A surface that mixes long, positively charged side chains with aromatic and aliphatic ones sets a binder a double problem: it must cover the nonpolar parts while finding partners for the polar groups it takes away from water. Here that surface belongs to an mRNA interferase from Campylobacterota, and the binder is a 120-residue nanobody. Every structure and outcome below is a computed prediction, and none has been confirmed by experiment.

The target sequence: MHFNIYWANLSPVVGREQAGHRPVLVISNDIENQMDIVTVIPVTSRKTGRKVYPNEVLFTLNGKEAILLCHQVRTISKQRLDKKISLLDPKLQQKVIDVLCMRFM

The starting nanobody: QVQLQESGGGLVQPGGSLRLSCAASGSIADFDLVGWYRQDPGKGRELVALIIGRDGKIYAGSVKGRFTISRDNAKNTVYLEMSSLKPEDTAVYYCNASEWTDSDYDENFWGQGTQVTVSS

Here is the predicted structure of the unmutated complex.
């Protein structure tokens, strides 16, 4: 599960939280992932003109530009997860950790 | 941008079958989330069936085993095959195409709906 991207249903939500069926990146390690919950980062598809901010990571998912919203970390039930899509490119895995850590420094 | 038009609704007896079609004016293949919702008078829309990405399919528990969703990207069309219809399936059925963009930029496209009535 660790650093794999899954389809998930993130609804219901409030405010500006990311909702609906969308890809999520599992950032919790596979020791923690033995429990019924996982910690994830939501993914958005990048539209023309959408800026990529320092608390985000740009990548390609199934031929589309996509953005990891590292500031919207969420712990969810595994029941919200659906089909696995892919493993995040290993070169980006360390970048994600670095961006996550910046929020707490 | 896409415009969606549903067809195939109508009046049917319990146990009957209908096929709903949703024709798109733009490319439906660009949408990773296409599906059917339904709405009873005075209630919110509920999910009936959804295609997720290339080949994922989700059905509401109440229709599982009776309804089948499919898409034909060459014809820009989404279908809902409904069988073993029950009076509780009576509703306006809406086609939806959506994307997993930022939730602040709601990219949802709805058809105008088609009535399905299952009369006992």
């Amino acid at each position: 599960m660790h650093f794999n991207i899954y389809w998930a249903n993130l609804s219901p939500v409030v405010g500006r939280e990311q909702a609906g069926h969308r890809p999520v990146l599992v950032i919790s390690n596979d020791i923690e992932n033995q429990m019924d919950i996982v910690t994830v980062i939501p993914v958005t598809s990048r539209k023309t003109g959408r800026k990529v901010y320092p608390n985000e990571v740009l990548f390609t998912l199934n031929g589309k530009e996509a953005i990891l919203l590292c500031h919207q970390v969420r712990t969810i039930s595994k029941q919200r997860l659906d089909k696995k899509i892919s493993l995040l490119d290993p070169k980006l895995q360390q970048k994600v950790i670095d961006v996550l850590c910046m929020r707490f420094m | 941008q896409v415009q969606l038009q549903e067809s195939g609704g109508g009046l049917v007896q319990p146990g009957g079958s209908l096929r709903l079609s949703c024709a798109a004016s733009g490319s439906i293949a660009d949408f990773d989330l296409v599906g059917w919702y339904r709405q009873d008078p005075g209630k919110g829309r509920e999910l009936v069936a959804l295609i997720i990405g290339r080949d994922g399919k989700i059905y509401a528990g109440s229709v599982k085993g009776r309804f089948t969703i499919s898409r034909d990207n060459a014809k820009n069309t989404v279908y809902l095959e409904m069988s073993s219809l029950k009076p509780e399936d009576t509703a306006v059925y809406y086609c939806n195409a959506s994307e997993w963009t930022d939730s602040d930029y709601d990219e949802n496209f709805w058809g105008q709906g088609t009535q399905v009535t299952v009369s006992s």

Numbering runs sequentially along each chain rather than following an antibody scheme. In the starting model, the binder's CDR3 loop sets Trp100 among the target's Trp7, Arg22, Pro23, Val43, Thr44, Ser45 and Ala66, while its CDR1 and CDR2 loops cover target Trp7 and His21. Acidic binder residues pair with arginines and lysines around the site. Each trial makes one or more substitutions in the best design so far, the incumbent, and is judged against it.

In trial 1, the sequence containing D102L is predicted to bind the target more loosely. The binder's Asp102, in CDR3, lies against target Thr44 and forms a salt bridge with target Arg50. Leucine is similar in size but cannot pair with arginine, which plausibly explains the loss. The variant cannot be placed reliably on the target, so its new contacts are unknown.

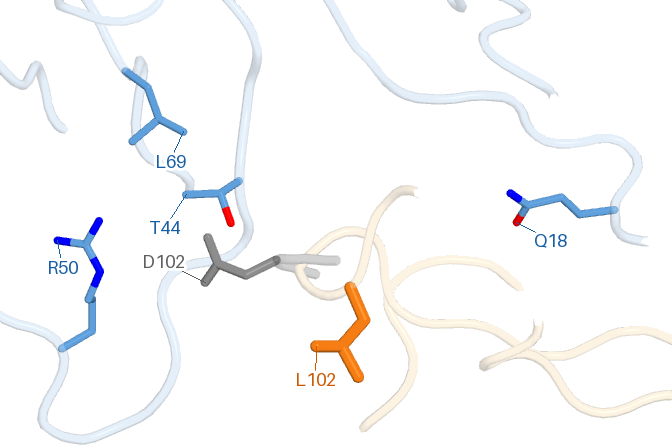
D102L near target Gln18, Thr44, Arg50 and Leu69, with the old side chain gray, the new one orange and target residues blue. In every panel, a dashed line is a polar contact in that particular model; a bond that most other predictions lack is treated as absent in the text.

In trial 2, predicted affinity after D102N and S103M is reduced. Asparagine keeps aspartate's shape without its charge. Methionine removes the hydroxyl of Ser103, a CDR3 residue hydrogen-bonded to target Gln18, Arg22 and the backbone of Ala19. Either change could be responsible, and no dependable model of the complex emerges.

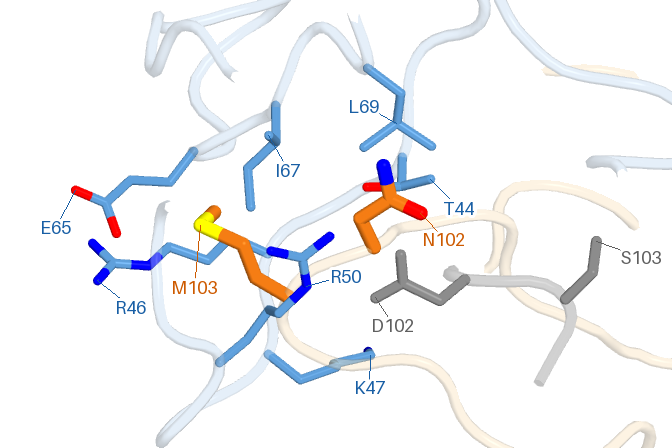
D102N and S103M laid onto the earlier design's pose, near target Thr44, Lys47, Arg50 and Leu69.

If the binder is given T101Y and D102V, as in trial 3, it is expected to bind worse. Its Thr101 rests on target Lys47 and hydrogen-bonds through its backbone to target Arg22. A tyrosine ring might crowd that spot, but valine also removes the charge at 102, and the uncertain placement cannot separate the two.

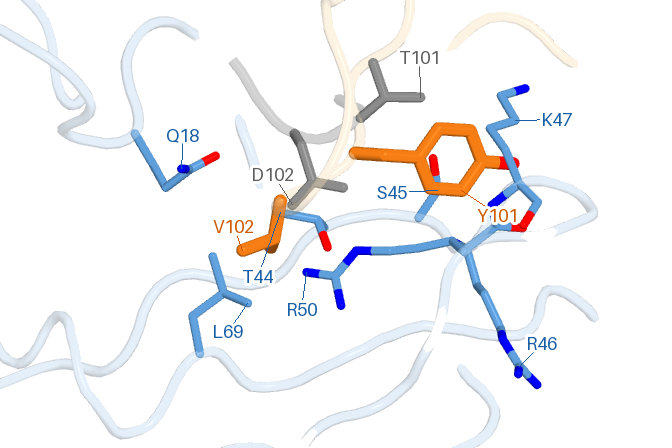
T101Y and D102V laid onto the earlier design's pose, near target Thr44, Ser45, Lys47 and Arg50.

In trial 4, the computed effect of I52L, W100L and D102Q on binding is negative. Ile52 in CDR2 sits against target Trp7, and leucine changes its branching. A leucine at 100 offers much less surface than tryptophan's double ring, and glutamine leaves 102 neutral. With no trustworthy docking, the blame cannot be assigned.

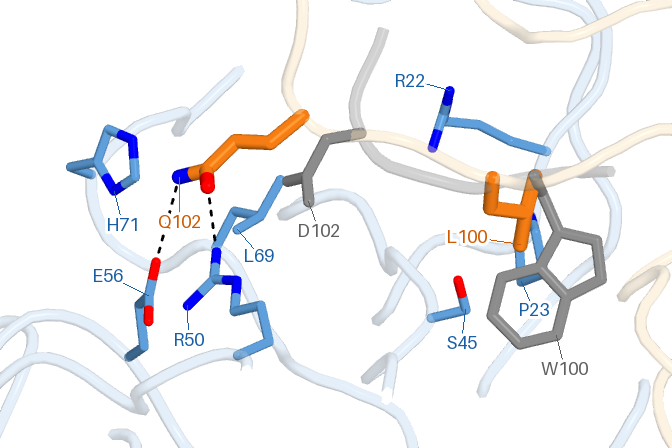
W100L and D102Q near target Arg22, Pro23, Ser45, Arg50 and Leu69.

In trial 5, D55G, W100Y and T101S leave the binder's modelled hold looser than the incumbent's. Glycine deletes the salt bridge from CDR2's Asp55 to target Lys83, tyrosine supplies a smaller ring at 100, and serine trims a methyl group at 101. The binding geometry is unresolved, but aromatic character at 100 is apparently not enough to sustain this combination.

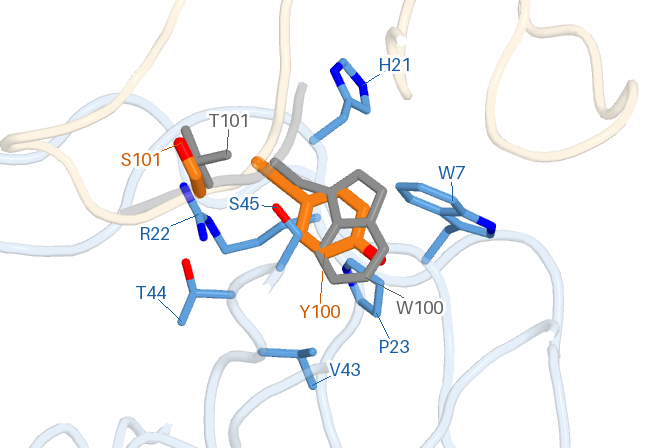
W100Y and T101S near target Trp7, Arg22, Pro23, Val43, Thr44 and Ser45.

In trial 6, the variant with D55E and D102M shows a predicted loss of affinity. Glutamate preserves the charge facing target Lys83 on a longer arm, whereas methionine gives up the charge facing target Arg50. Trial 1 makes the second change the likelier cause, though this variant has no clear placement to confirm it.

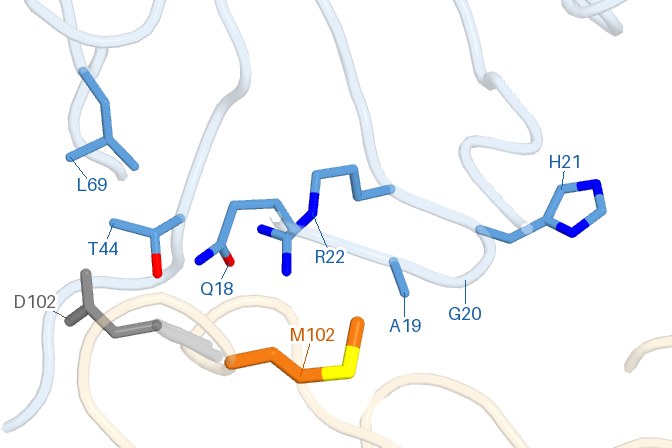
D102M near target Gln18, Arg22, Thr44 and Leu69.

In trial 7, the sequence containing L33P and E99L is predicted to bind more loosely. Leu33 in CDR1 lies against both Trp7 and His21 of the target, while Glu99 in CDR3 only grazes target Ser45 and Lys64. Proline shortens the side chain and constrains the backbone, and leucine removes an acid near a lysine. Either might matter, as the model settles on no firm arrangement.

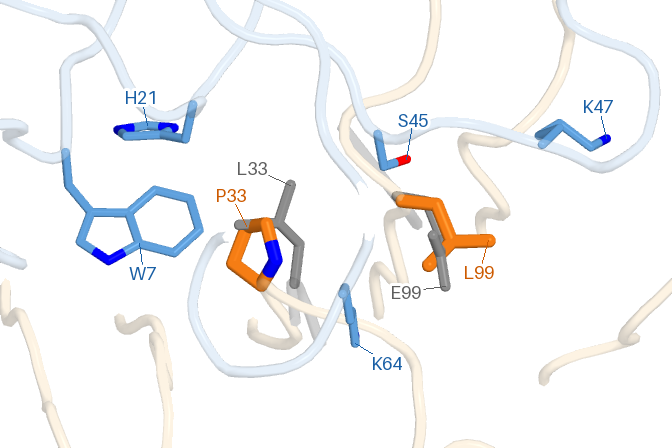
L33P and E99L near target Trp7, His21, Ser45, Lys47 and Lys64.

In trial 8, predicted affinity after I58N and W100S is reduced. Ile58 in CDR2 merely brushes target His21 and Asp82, whereas Trp100 is the binder's most extensively packed residue. Serine would leave that space largely empty, making it the natural suspect, although it is not tested alone and the variant's position is unreliable.

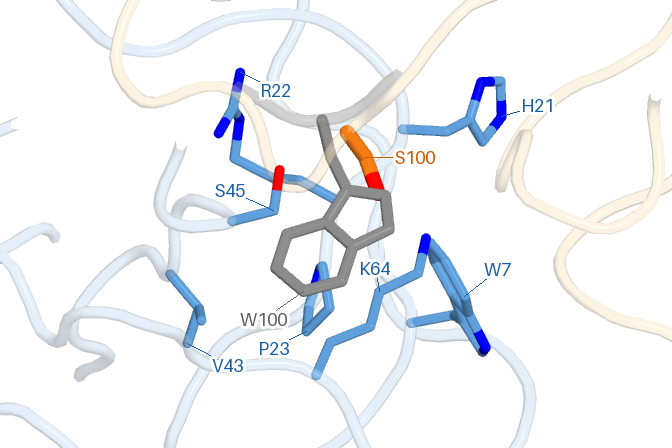
W100S laid onto the earlier design's pose, near target Trp7, Arg22, Pro23, Val43 and Ser45.

If the binder is given L50R and D55N, as in trial 9, it is expected to bind better. In CDR2, Leu50 only packs against target His21, but the binder's new Arg50 hydrogen-bonds to it. Asn55 gives up the salt bridge and scarcely reaches target Lys83. Elsewhere, the binder's Ile58 settles onto His21, and its Ser103 loses a hydrogen bond to target Gln18.

Histidine offers both a flat face and polar nitrogens, so engaging both may outweigh the lost charge pair, though neither substitution can be credited alone. Both are carried forward in the new incumbent.

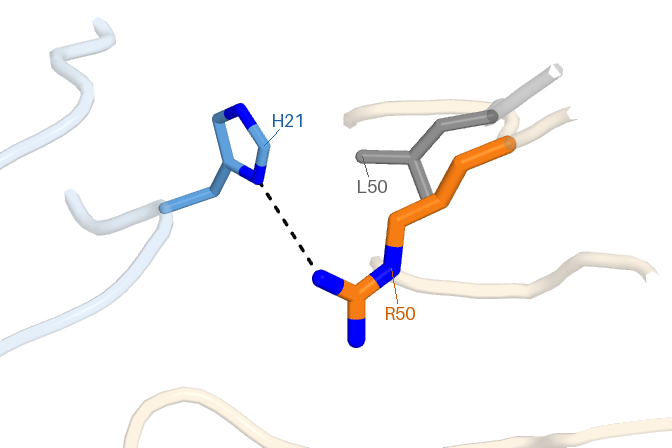
L50R beside target His21.

In trial 10, the computed effect of I58N, W100V and S103W on binding is strongly negative. Asparagine replaces the isoleucine now resting on target His21, valine shrinks the large ring at 100, and tryptophan puts bulk where serine hydrogen-bonds to the target loop around Gln18. Each could contribute, and no credible complex is found.

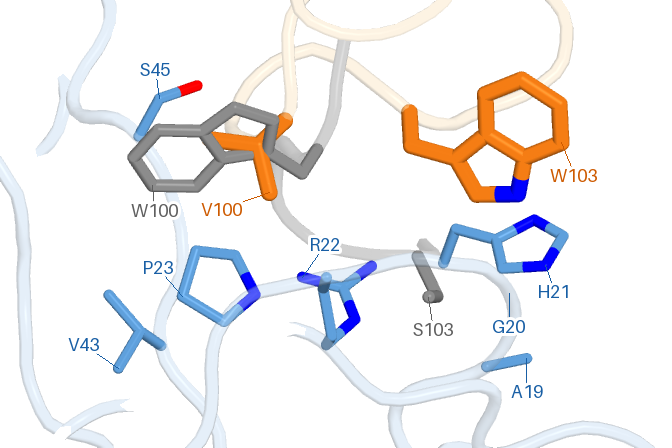
W100V and S103W laid onto the earlier design's pose, near target Ala19, His21, Arg22, Pro23 and Val43.

In trial 11, G53F and S103E leave the modelled hold far looser than the incumbent's. Gly53 in CDR2 just skims target Trp7, and there may be no room for a ring there. Glutamate could in principle pair with target Arg22, but may be too long to reproduce serine's close hydrogen bonds. The placement is too uncertain to test either idea.

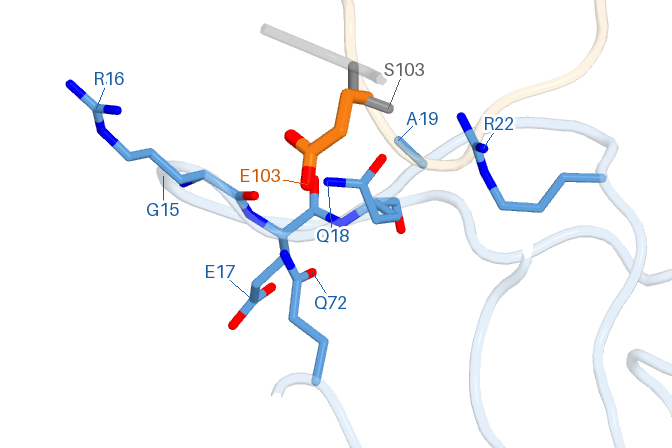
S103E laid onto the earlier design's pose, near target Arg16, Glu17, Gln18, Ala19 and Arg22.

In trial 12, the variant with D102T shows a large predicted loss of affinity. Threonine is small and polar, yet cannot replace the salt bridge to target Arg50, and the docking again becomes unreliable. Every replacement tried at 102 has been neutral, and leucine and threonine each lose on their own, which suggests that the carboxylate itself matters.

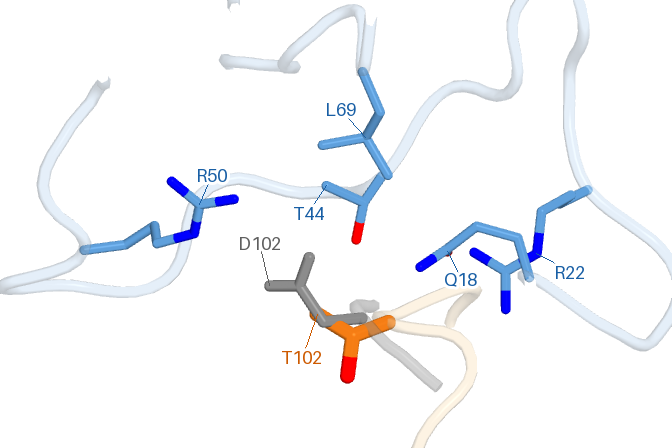
D102T near target Gln18, Arg22, Thr44, Arg50 and Leu69.

In trial 13, the sequence containing E107N is predicted to bind much more tightly. Glu107 in CDR3 forms a salt bridge with target Lys47 in the starting design, but only leans on it in the incumbent. Asn107 leaves that lysine and lightly touches target Arg22. The new contacts arise elsewhere in the loop: Tyr105 packs against target Lys47, Asp102 hydrogen-bonds to target Thr44, and Ser103 recovers its bond to target Gln18.

A shorter, neutral residue may let this acidic loop seat itself better, with tyrosine covering the lysine's hydrocarbon stem. E107N joins the incumbent.

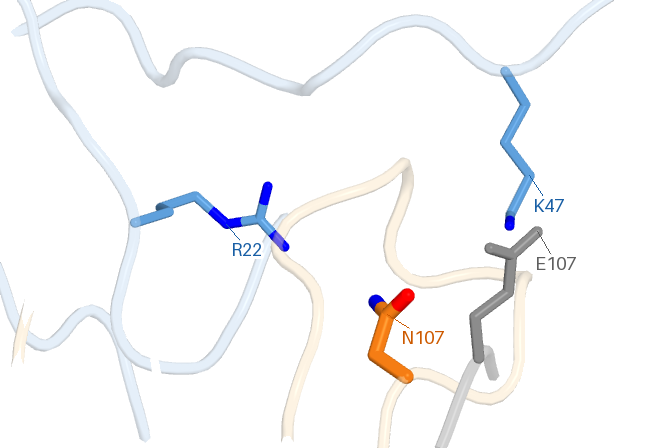
E107N near target Arg22 and Lys47.

In trial 14, predicted affinity after L33F and R50F is sharply reduced. Phenylalanine at 50 cannot make the binder arginine's hydrogen bond to target His21, and at 33 it enlarges a residue already fitted against target Trp7 and His21. The added rings may crowd this aromatic patch, though the model offers no secure arrangement to inspect.

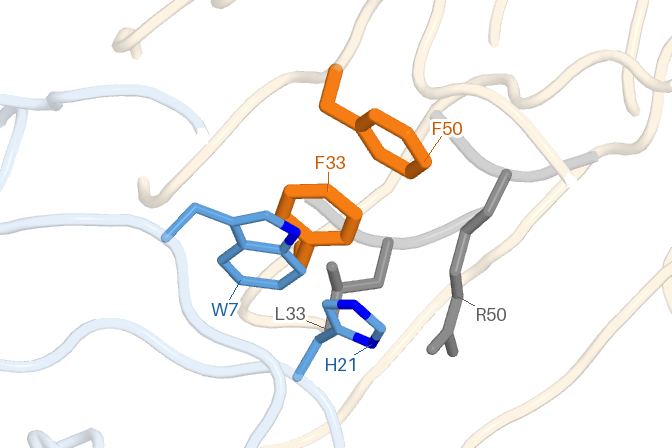
L33F and R50F near target Trp7 and His21.

If the binder is given G53Y, S103D and Y105A, as in trial 15, it is expected to bind far worse. Tyrosine adds bulk near target Trp7, aspartate replaces a hydroxyl with a group that cannot donate hydrogen bonds, and alanine removes the ring covering target Lys47. The complex is poorly defined, so their separate effects remain unknown.

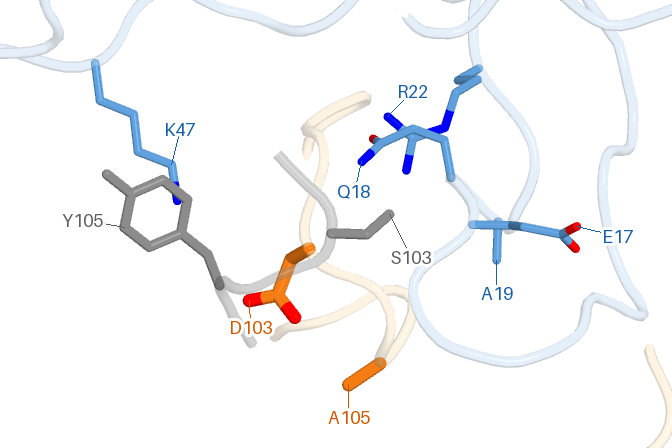
S103D and Y105A near target Glu17, Gln18, Ala19, Arg22 and Lys47.

In trial 16, the computed effect of S103Y on binding is strongly negative. Tyrosine keeps a hydroxyl but carries it far from the backbone, probably beyond where serine meets target Gln18, Ala19 and Arg22. No reliable placement results. This isolated change supports a reading that fits every variant at 103: the position suits a very small polar side chain.

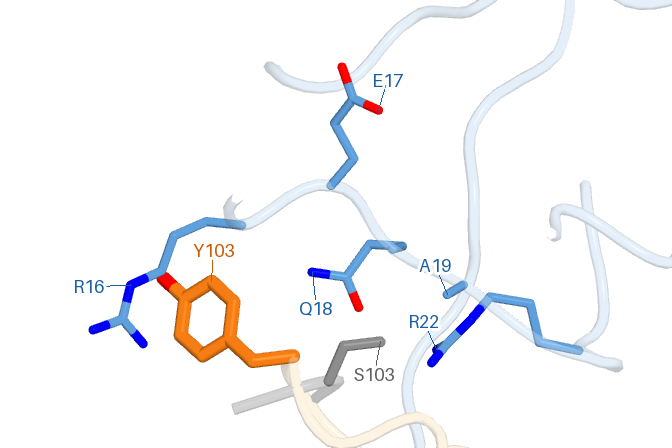
S103Y near target Arg16, Glu17, Gln18, Ala19 and Arg22.

In trial 17, S98A, T101A and D106N leave the modelled hold tighter than the incumbent's. All lie in CDR3, but positions 98 and 106 have no steady target contact before or after. Thr101 packs against target Ser45 and Lys47. Ala101 keeps the Lys47 contact and the backbone hydrogen bond to target Arg22, and exchanges packing on Ser45 for a backbone hydrogen bond to it.

The smaller side chain may let the backbone approach more closely, although the other substitutions could act through loop shape or charge. All three are kept.

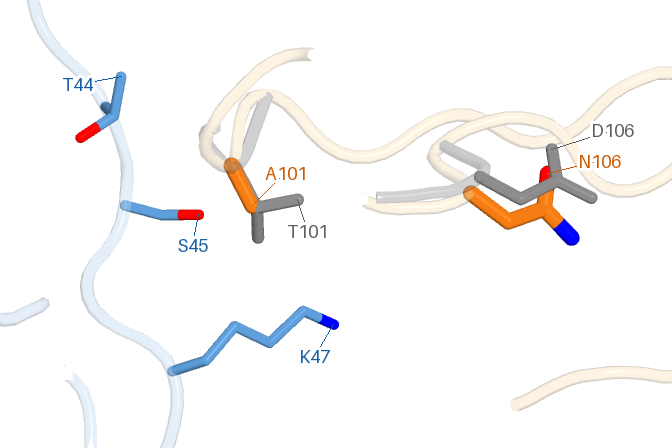
T101A and D106N near target Thr44, Ser45 and Lys47.

This design, carrying L50R, D55N, S98A, T101A, D106N and E107N, is the best overall. It is predicted to bind far better than the start, and its interface is modelled with confidence.

Its sequence: QVQLQESGGGLVQPGGSLRLSCAASGSIADFDLVGWYRQDPGKGRELVARIIGRNGKIYAGSVKGRFTISRDNAKNTVYLEMSSLKPEDTAVYYCNAAEWADSDYNNNFWGQGTQVTVSS

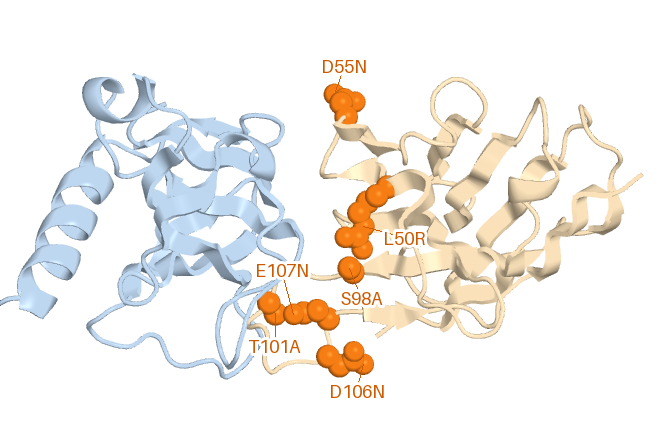
The whole final complex, with the target pale blue, the binder pale orange and side chains that differ from the start as orange spheres.

The predictions favor a binder that meets this target with a closely fitted CDR3. Tryptophan at 100 fills the space bounded by target Trp7, Pro23 and Val43 while its backbone bonds to Arg22 and Ser45; every variant with a smaller residue there loses, though always alongside other substitutions. The firmest evidence is for aspartate at 102, facing target Arg50 and Thr44, and serine at 103, facing target Gln18, Ala19 and Arg22. Alanine suits 101, and tyrosine at 105 with a short neutral residue at 107 suits the region around target Lys47.

Beside this loop, the favored design covers target Trp7 and His21 with the aliphatic Leu33 and Ile52, and offers His21 a hydrogen bond from arginine at 50. Its Asp32 pairs with target Lys64 and its Glu99 with target Lys47, but not every basic residue needs an acid, since the salt bridge to Lys83 appears dispensable. The predictions argue against neutralizing 102, enlarging 103 or shrinking 100 and, more tentatively, against proline at 33 or aromatic rings at 33, 50 and 53.